User: The target is a colicin D immunity protein domain-containing protein from the Terrabacteria group, possibly just one domain: MRERMFAITTPEEADAFIDSKPITAIFKAGTCHKTMQGWGNVEKMLRERPEIPVGIIKVVEHRPASNRVAERTGIVHHSPQIILFRNGQPLFELNNWEITLENLEALFQQHLPDVKVEPAQEGGRSNLEPYKRLLDAYLSGAISEQQFAWAYLNMFREDASLRSQEEFELLNSLFGNPDEHHIHPMTILQFEQANPQATPLFERAQHLRARLDTL

The starting design is a 70-residue minibinder: MSIAERYFSSLFDALIKGDLKETLDAYKEFVKEIREKYSEDSPKYKYLMDLAEYRKNFFLNYYRENFKNR

This is the structural model for those sequences.
Amino acid sequence: MRERMFAITTPEEADAFIDSKPITAIFKAGTCHKTMQGWGNVEKMLRERPEIPVGIIKVVEHRPASNRVAERTGIVHHSPQIILFRNGQPLFELNNWEITLENLEALFQQHLPDVKVEPAQEGGRSNLEPYKRLLDAYLSGAISEQQFAWAYLNMFREDASLRSQEEFELLNSLFGNPDEHHIHPMTILQFEQANPQATPLFERAQHLRARLDTL
Amino acid sequence: MSIAERYFSSLFDALIKGDLKETLDAYKEFVKEIREKYSEDSPKYKYLMDLAEYRKNFFLNYYRENFKNR
Repeated sequence: MRERMFAITTPEEADAFIDSKPITAIFKAGTCHKTMQGWGNVEKMLRERPEIPVGIIKVVEHRPASNRVAERTGIVHHSPQIILFRNGQPLFELNNWEITLENLEALFQQHLPDVKVEPAQEGGRSNLEPYKRLLDAYLSGAISEQQFAWAYLNMFREDASLRSQEEFELLNSLFGNPDEHHIHPMTILQFEQANPQATPLFERAQHLRARLDTL
Repeated sequence: MSIAERYFSSLFDALIKGDLKETLDAYKEFVKEIREKYSEDSPKYKYLMDLAEYRKNFFLNYYRENFKNR
């Protein structure tokens, strides 16, 4: 895959790249967790399609290149954003949390059914069971609030799963800030200390546990 | 760009290149910037040091789980 990844830093490089092959992709990279999620899904799709190169624009550092793509295509800028081109013309785009394997597969099937697809290797998958078990242990009284808070924080910090926006925001909610730019601005215990009038952790954990069954 | 945004950008570059040394170098540079800008007693220092560890581990684990040797 890396042989087909190109850094795009100028408007001229963006135009040359888009025109370089019959089918090309532009990925606009931001500076937040959402970019990593979108890239993970794009990389998985393009890994199976070895004839499609990807140009990567870091939109903060290389604003003129990002702006040129929007100007050329009439597609409103987002980061992350993936745009597929055929013969230099845009076919489709996906933005932000819309950049999912399901959405990419549907759009590839619709717009690029003739592209050769190689056998896929399984990537990481969403798995909520460890979180459910940890929550159940806390809610049943099997572990203390301090044990739960420490274990939950470590589990979340080590979790490299690609998640939907709803899953991510839900799991991040116990840290008191689901902001897509800040993963966890404080620990669960720091949040409790700073916000003594907030809904008690036990009640928030009950709500979270119930919500995880409806995803 | 904030120092946290620059850190993410550097980690993303290292991931695209598949360069684990560059990942660790980005972490070291970010920690250095935190230590230069904030006292160890400040809430901001504690937050940013935690973020440094979190993002480093996320990118290393993601690389291991989603990007096989190529």

Where does it sit?

Expert: Binder helix 1 lies against target Ala29, Trp39, Ile56 and Lys58, while helix 3 meets target His33, Met36, Glu43 and Arg157. All structures and binding outcomes here are computed, not measured. Each step makes substitutions in the reference, the best binder so far.

User: What does Leu11Met/Arg55Tyr do?

Expert: Computed binding goes down sharply, and no reliable pose emerges. Binder Leu11, in helix 1, has no stable target contact, and Arg55, in helix 3, only grazes target Thr31 and Ile183. These contacts don't explain the drop.

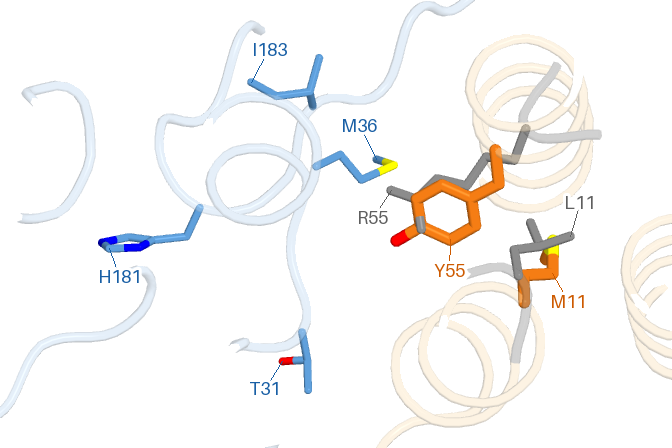
Leu11Met/Arg55Tyr near target Thr31 and Ile183, with old side chains gray, new ones orange and target residues blue. These views use one predicted model apiece and draw its polar contacts as dashes; the text counts only contacts that most of the models share.

User: And Asp50Glu/Arg55Tyr?

Expert: Computed binding again falls steeply, with the pose uncertain. Binder Asp50 forms a salt bridge with target Arg157, which a longer acid may fit poorly. Arg55Tyr, shared with the previous step, is also suspect.

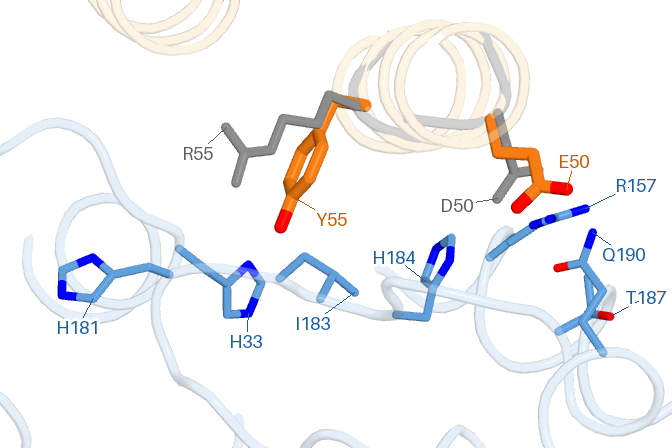
Asp50Glu/Arg55Tyr overlaid on the earlier pose, near target Arg157 and Ile183.

User: What about Lys68Leu?

Expert: Computed binding goes down. Neither side chain at this loop position holds a target contact, so the cause is unclear, though the pose moves and binder Tyr54 leaves target Phe156.

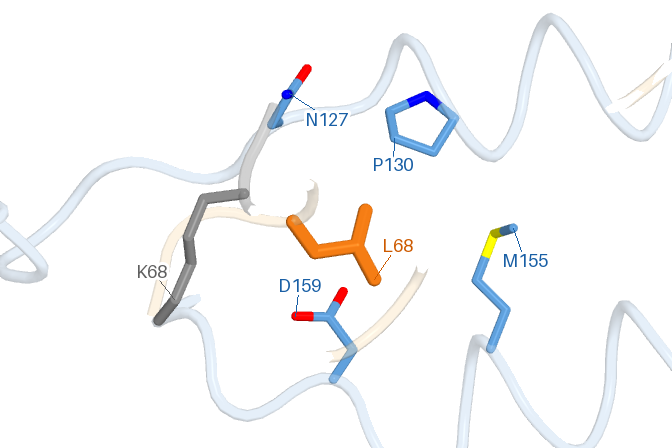
Lys68Leu near target Asn127 and Asp159, with the old binder overlaid on the new pose.

User: How does Phe67Tyr fare?

Expert: Computed binding goes up, making this the reference. Binder Phe67, in helix 3, rests against target Glu43. Tyrosine keeps that contact, reaches target Met5 and hydrogen-bonds to target Trp39. Its hydroxyl probably anchors the ring.

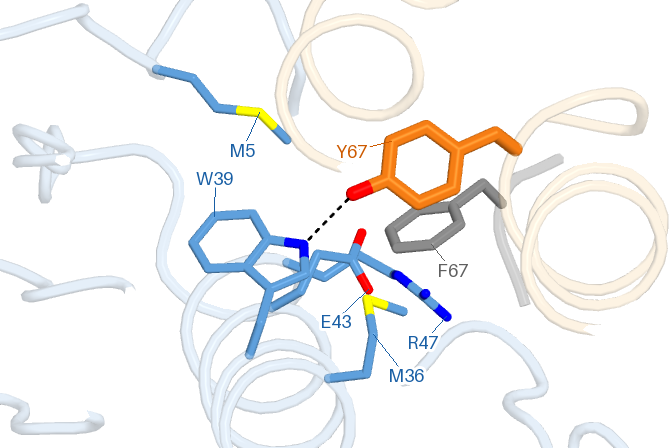
Phe67Tyr with target Met5, Trp39 and Glu43.

User: What follows from Thr23Met/Arg55Lys/Phe58Ile?

Expert: A large drop in computed binding. Binder Phe58 lies against target His33, Met36 and Ala160; isoleucine merely brushes the first two, and the pose shifts. Position 23, in helix 2, stays off the interface, and 55 remains marginal. Losing the ring is a plausible cause, though not isolated.

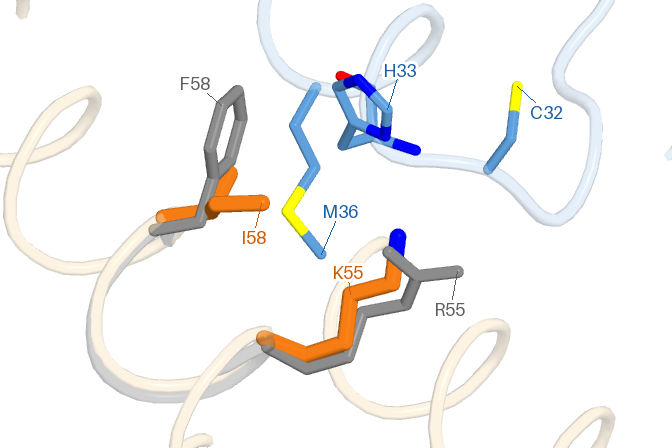
Arg55Lys/Phe58Ile near target His33 and Met36, with the old binder overlaid on the new pose.

User: And Phe12Tyr/Lys17Asp/Asp50Trp?

Expert: Computed binding plunges, leaving no dependable pose. Binder Phe12 sits among target Phe27, Ala29, Met36 and Trp39, a hydrophobic patch that may resent a hydroxyl. Tryptophan also cannot keep the salt bridge to target Arg157, while binder Lys17 only skims target Arg2. Any of the three could contribute.

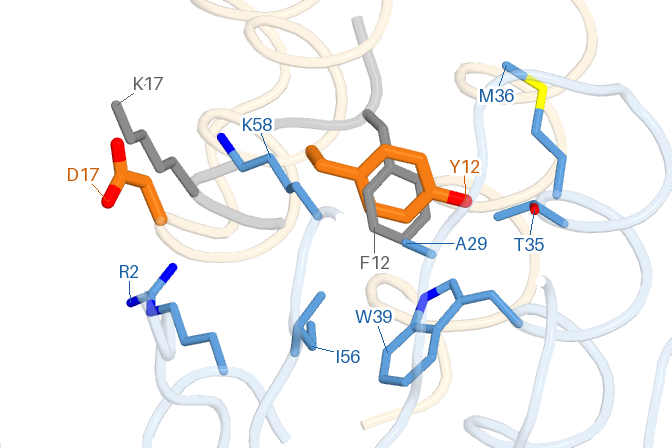
Phe12Tyr/Lys17Asp near target Arg2, Ala29 and Trp39.

User: What does Asn66Ile do?

Expert: It brings computed binding down. Binder Asn66, in helix 3, hardly reaches target Arg47 and Gly124. Isoleucine settles against target Glu43, but binder Tyr67 loses its packing there and on target Met5, suggesting that the neighbours compete.

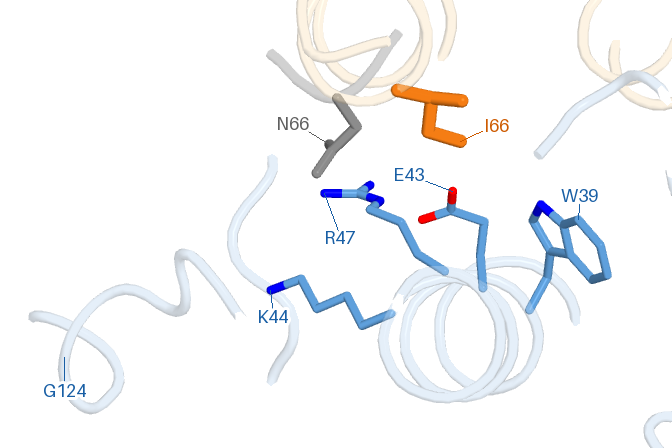
Asn66Ile with target Glu43 and Arg47.

User: How about Met1Ile/Phe12His?

Expert: Computed binding goes far down, and the pose is unresolved. Binder Met1 touches target Val60 and Glu61. Histidine makes position 12 more polar, as tyrosine did, so its hydrophobic patch may be the problem, although neither change is isolated.

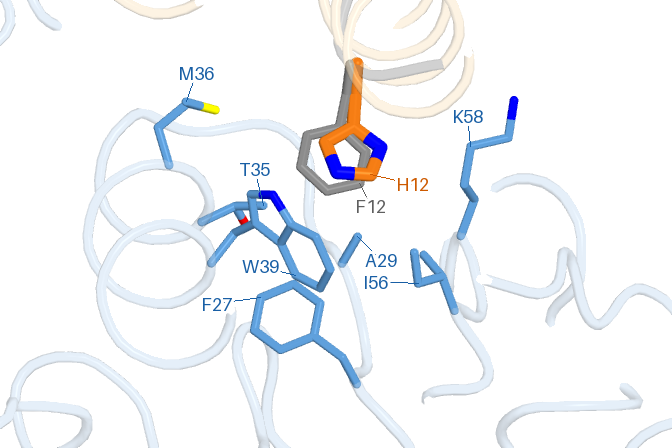
Phe12His overlaid on the earlier pose, near target Phe27, Ala29 and Trp39.

User: And Leu20Glu/Asn66Ile?

Expert: Computed binding rises, and both substitutions enter the reference. Binder Ile66 now lies against target Leu162, its backbone hydrogen-bonding to target Arg47. Since Asn66Ile alone lowers computed binding, Leu20Glu makes the difference in this pairing. Yet neither residue at position 20, in helix 2, holds a target contact, so the effect seems indirect.

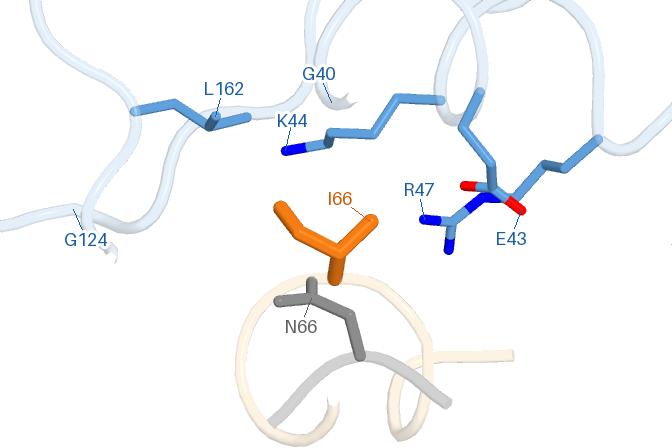
Asn66Ile with target Arg47 and Leu162.

User: What happens with Ile16Tyr/Lys17Met/Tyr67His?

Expert: Computed binding drops heavily, with no trustworthy pose. In the reference, binder Ile16 nestles against target Met5, Trp39 and Ile56, Lys17's backbone bonds to target Arg2, and Tyr67 bonds to target Trp39. A buried hydroxyl at 16 or a shorter reach at 67 could be responsible.

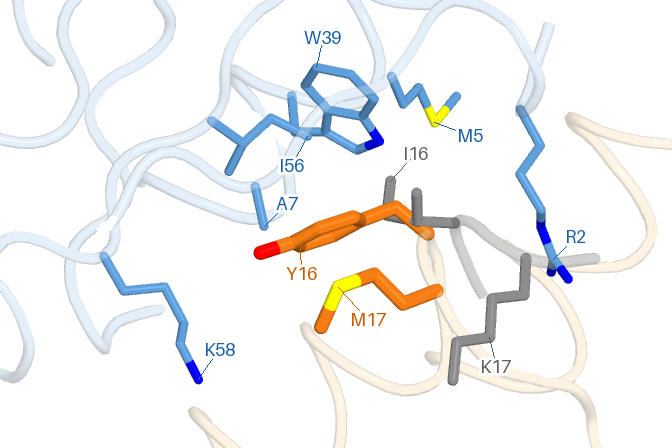
Ile16Tyr/Lys17Met near target Arg2, Met5, Trp39 and Ile56.

User: And with Ile16Phe/Lys17Trp/Arg55Lys?

Expert: Up goes computed binding, and all three are carried forward. Binder Phe16 keeps isoleucine's partners, adds target Phe27 and Ala29, and bonds through its backbone to target Arg2. Trp17 trades its Arg2 bond for one to the backbone of target Met5, and covers target Phe6, Ala7 and Ile56. Lys55 just grazes target Thr31. Broader aromatic coverage of the target's strands probably helps, but the credit cannot be divided.

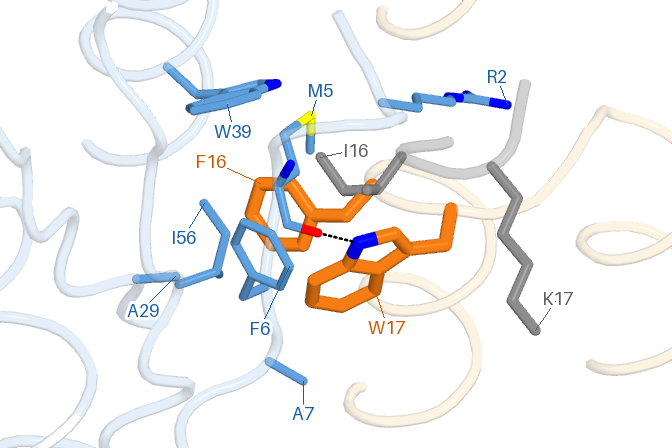
Ile16Phe/Lys17Trp with target Met5, Phe6, Ala29 and Ile56.

User: What about Gly18Ser/Leu51Val?

Expert: Computed binding goes down a long way. Binder loop residue 18 keeps its backbone bond to target Arg2, and 51, in helix 3, stays peripheral. However, the pose moves and binder Trp17 loses target Met5 and Phe6. The loop may need glycine's flexibility, though valine could also weaken the helix.

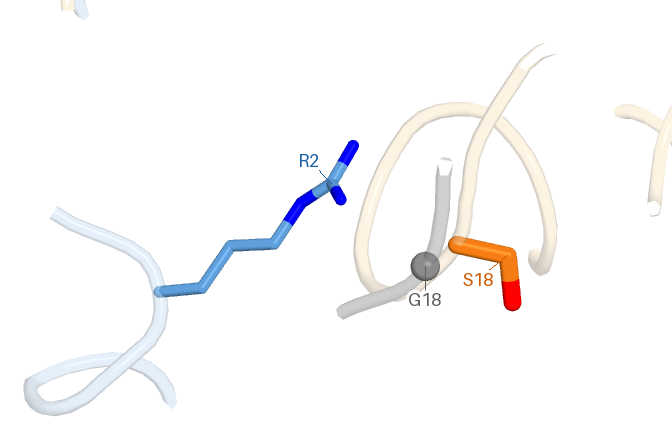
Gly18Ser beside target Arg2.

User: How does Leu15Ile do?

Expert: Computed binding declines. Binder residue 15 retains its backbone bond to target Arg2 but loses target Met36, and Trp17 again loses target Met5 and Phe6. Branching nearer the backbone seems to fit this end of helix 1 less well.

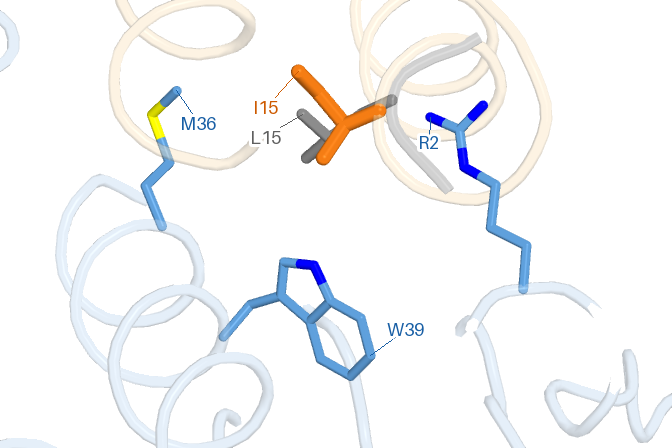
Leu15Ile near target Arg2 and Met36.

User: And Lys55Leu?

Expert: Computed binding falls markedly. Leucine gains packing on target Ile183, where lysine only brushes target Thr31, but binder Trp17 loses its bond to target Met5 and Ile66 leaves target Trp39. Together with the tyrosine variants, this suggests that 55 prefers a flexible, positive side chain.

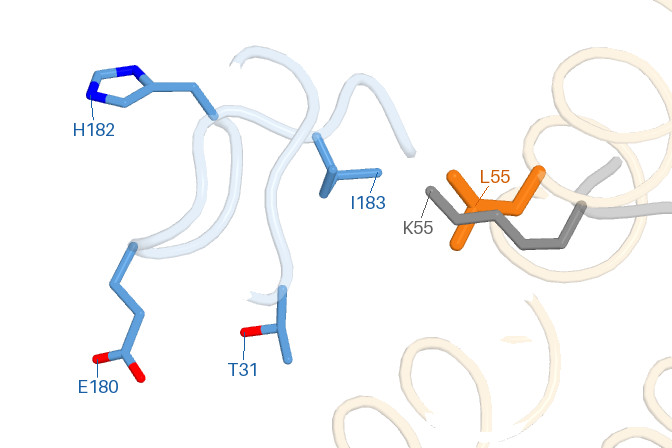
Lys55Leu near target Thr31 and Ile183.

User: What does Tyr62Lys do?

Expert: It sends computed binding sharply down. Binder Tyr62, in helix 3, spans target His33, Met36, Ala160 and Leu162 and hydrogen-bonds to target Gln37. Lysine keeps only Met36, presumably because a slender chain cannot cover what the ring does.

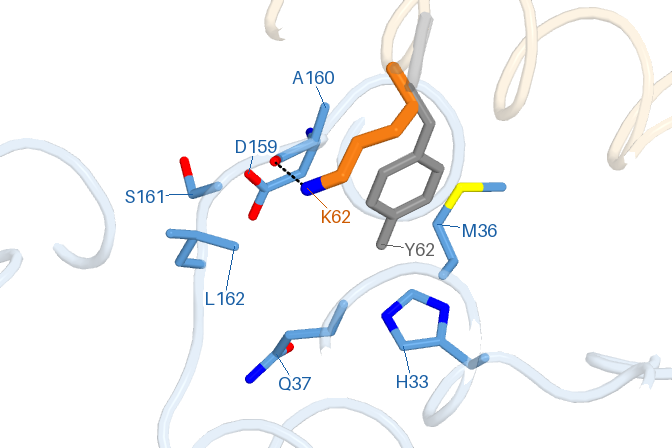
Tyr62Lys with target His33, Met36, Gln37 and Leu162.

User: How about Ser9Glu/Gly18Asn/Ile66Phe?

Expert: Computed binding suffers a large fall, and no convincing pose remains. Binder Ser9 hydrogen-bonds to target Lys58 and Glu61, and glutamate might repel the latter. Asparagine could strain the loop at 18, and phenylalanine could crowd target Trp39 and Gly40, where binder Ile66 sits. These possibilities cannot be separated.

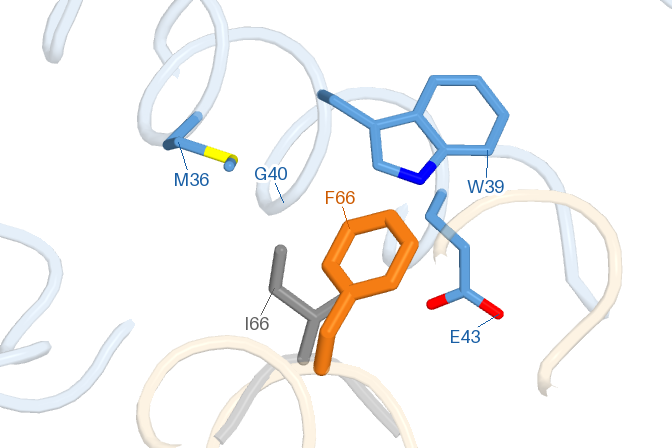
Ile66Phe overlaid on the earlier pose, near target Trp39 and Gly40.

User: And Tyr67Gln?

Expert: Computed binding goes down. Glutamine makes no lasting contact, giving up both the bond to target Trp39 and the packing on target Glu43. Polarity without the ring appears insufficient.

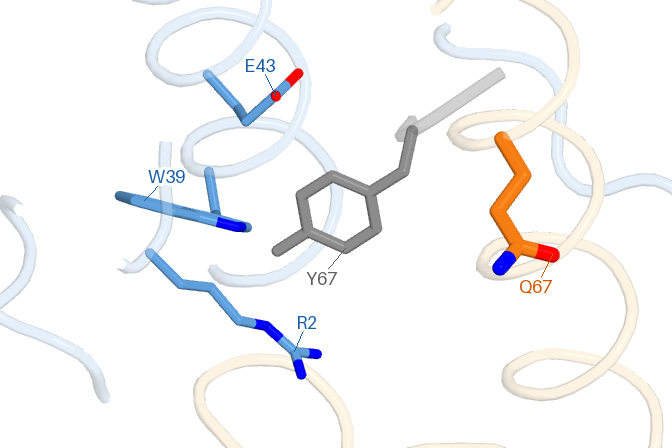
Tyr67Gln near target Trp39 and Glu43.

User: Which design comes out best?

Expert: The one carrying Ile16Phe/Lys17Trp/Leu20Glu/Arg55Lys/Asn66Ile/Phe67Tyr. Its computed binding is far above the start's, and its interface is confidently predicted.

Its sequence is: MSIAERYFSSLFDALFWGDEKETLDAYKEFVKEIREKYSEDSPKYKYLMDLAEYKKNFFLNYYREIYKNR

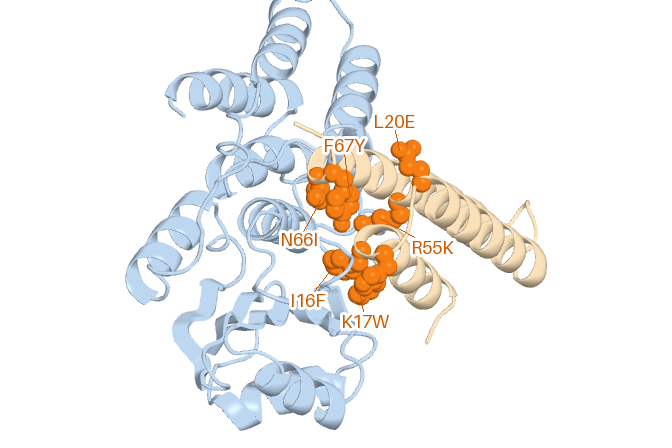
The final complex, with the target pale blue, the binder pale orange and side chains that differ from the start as orange spheres.

User: What does this target want from a binder?

Expert: The predictions favor hydrophobic coverage around target Met36, Trp39 and the nearby strands, supplied by binder Phe12, Leu15, Phe16 and Trp17. On helix 3 they favor rings: Phe58 and Tyr62 over target His33 and Met36, and Tyr67 bonding to target Trp39.

The best design also keeps polar links from binder Ser9 and Asp13 to target Lys58, and from binder Asp50 to target Arg157, though none is tested alone. Ile66 is favored only alongside Glu20.

The predictions argue against removing the rings at 62 and 67, isoleucine at 15, and leucine in place of lysine at 55 or 68. Less certainly, since those substitutions come in groups, they disfavor more polar rings at 12 and 16, isoleucine at 58, and replacing Gly18.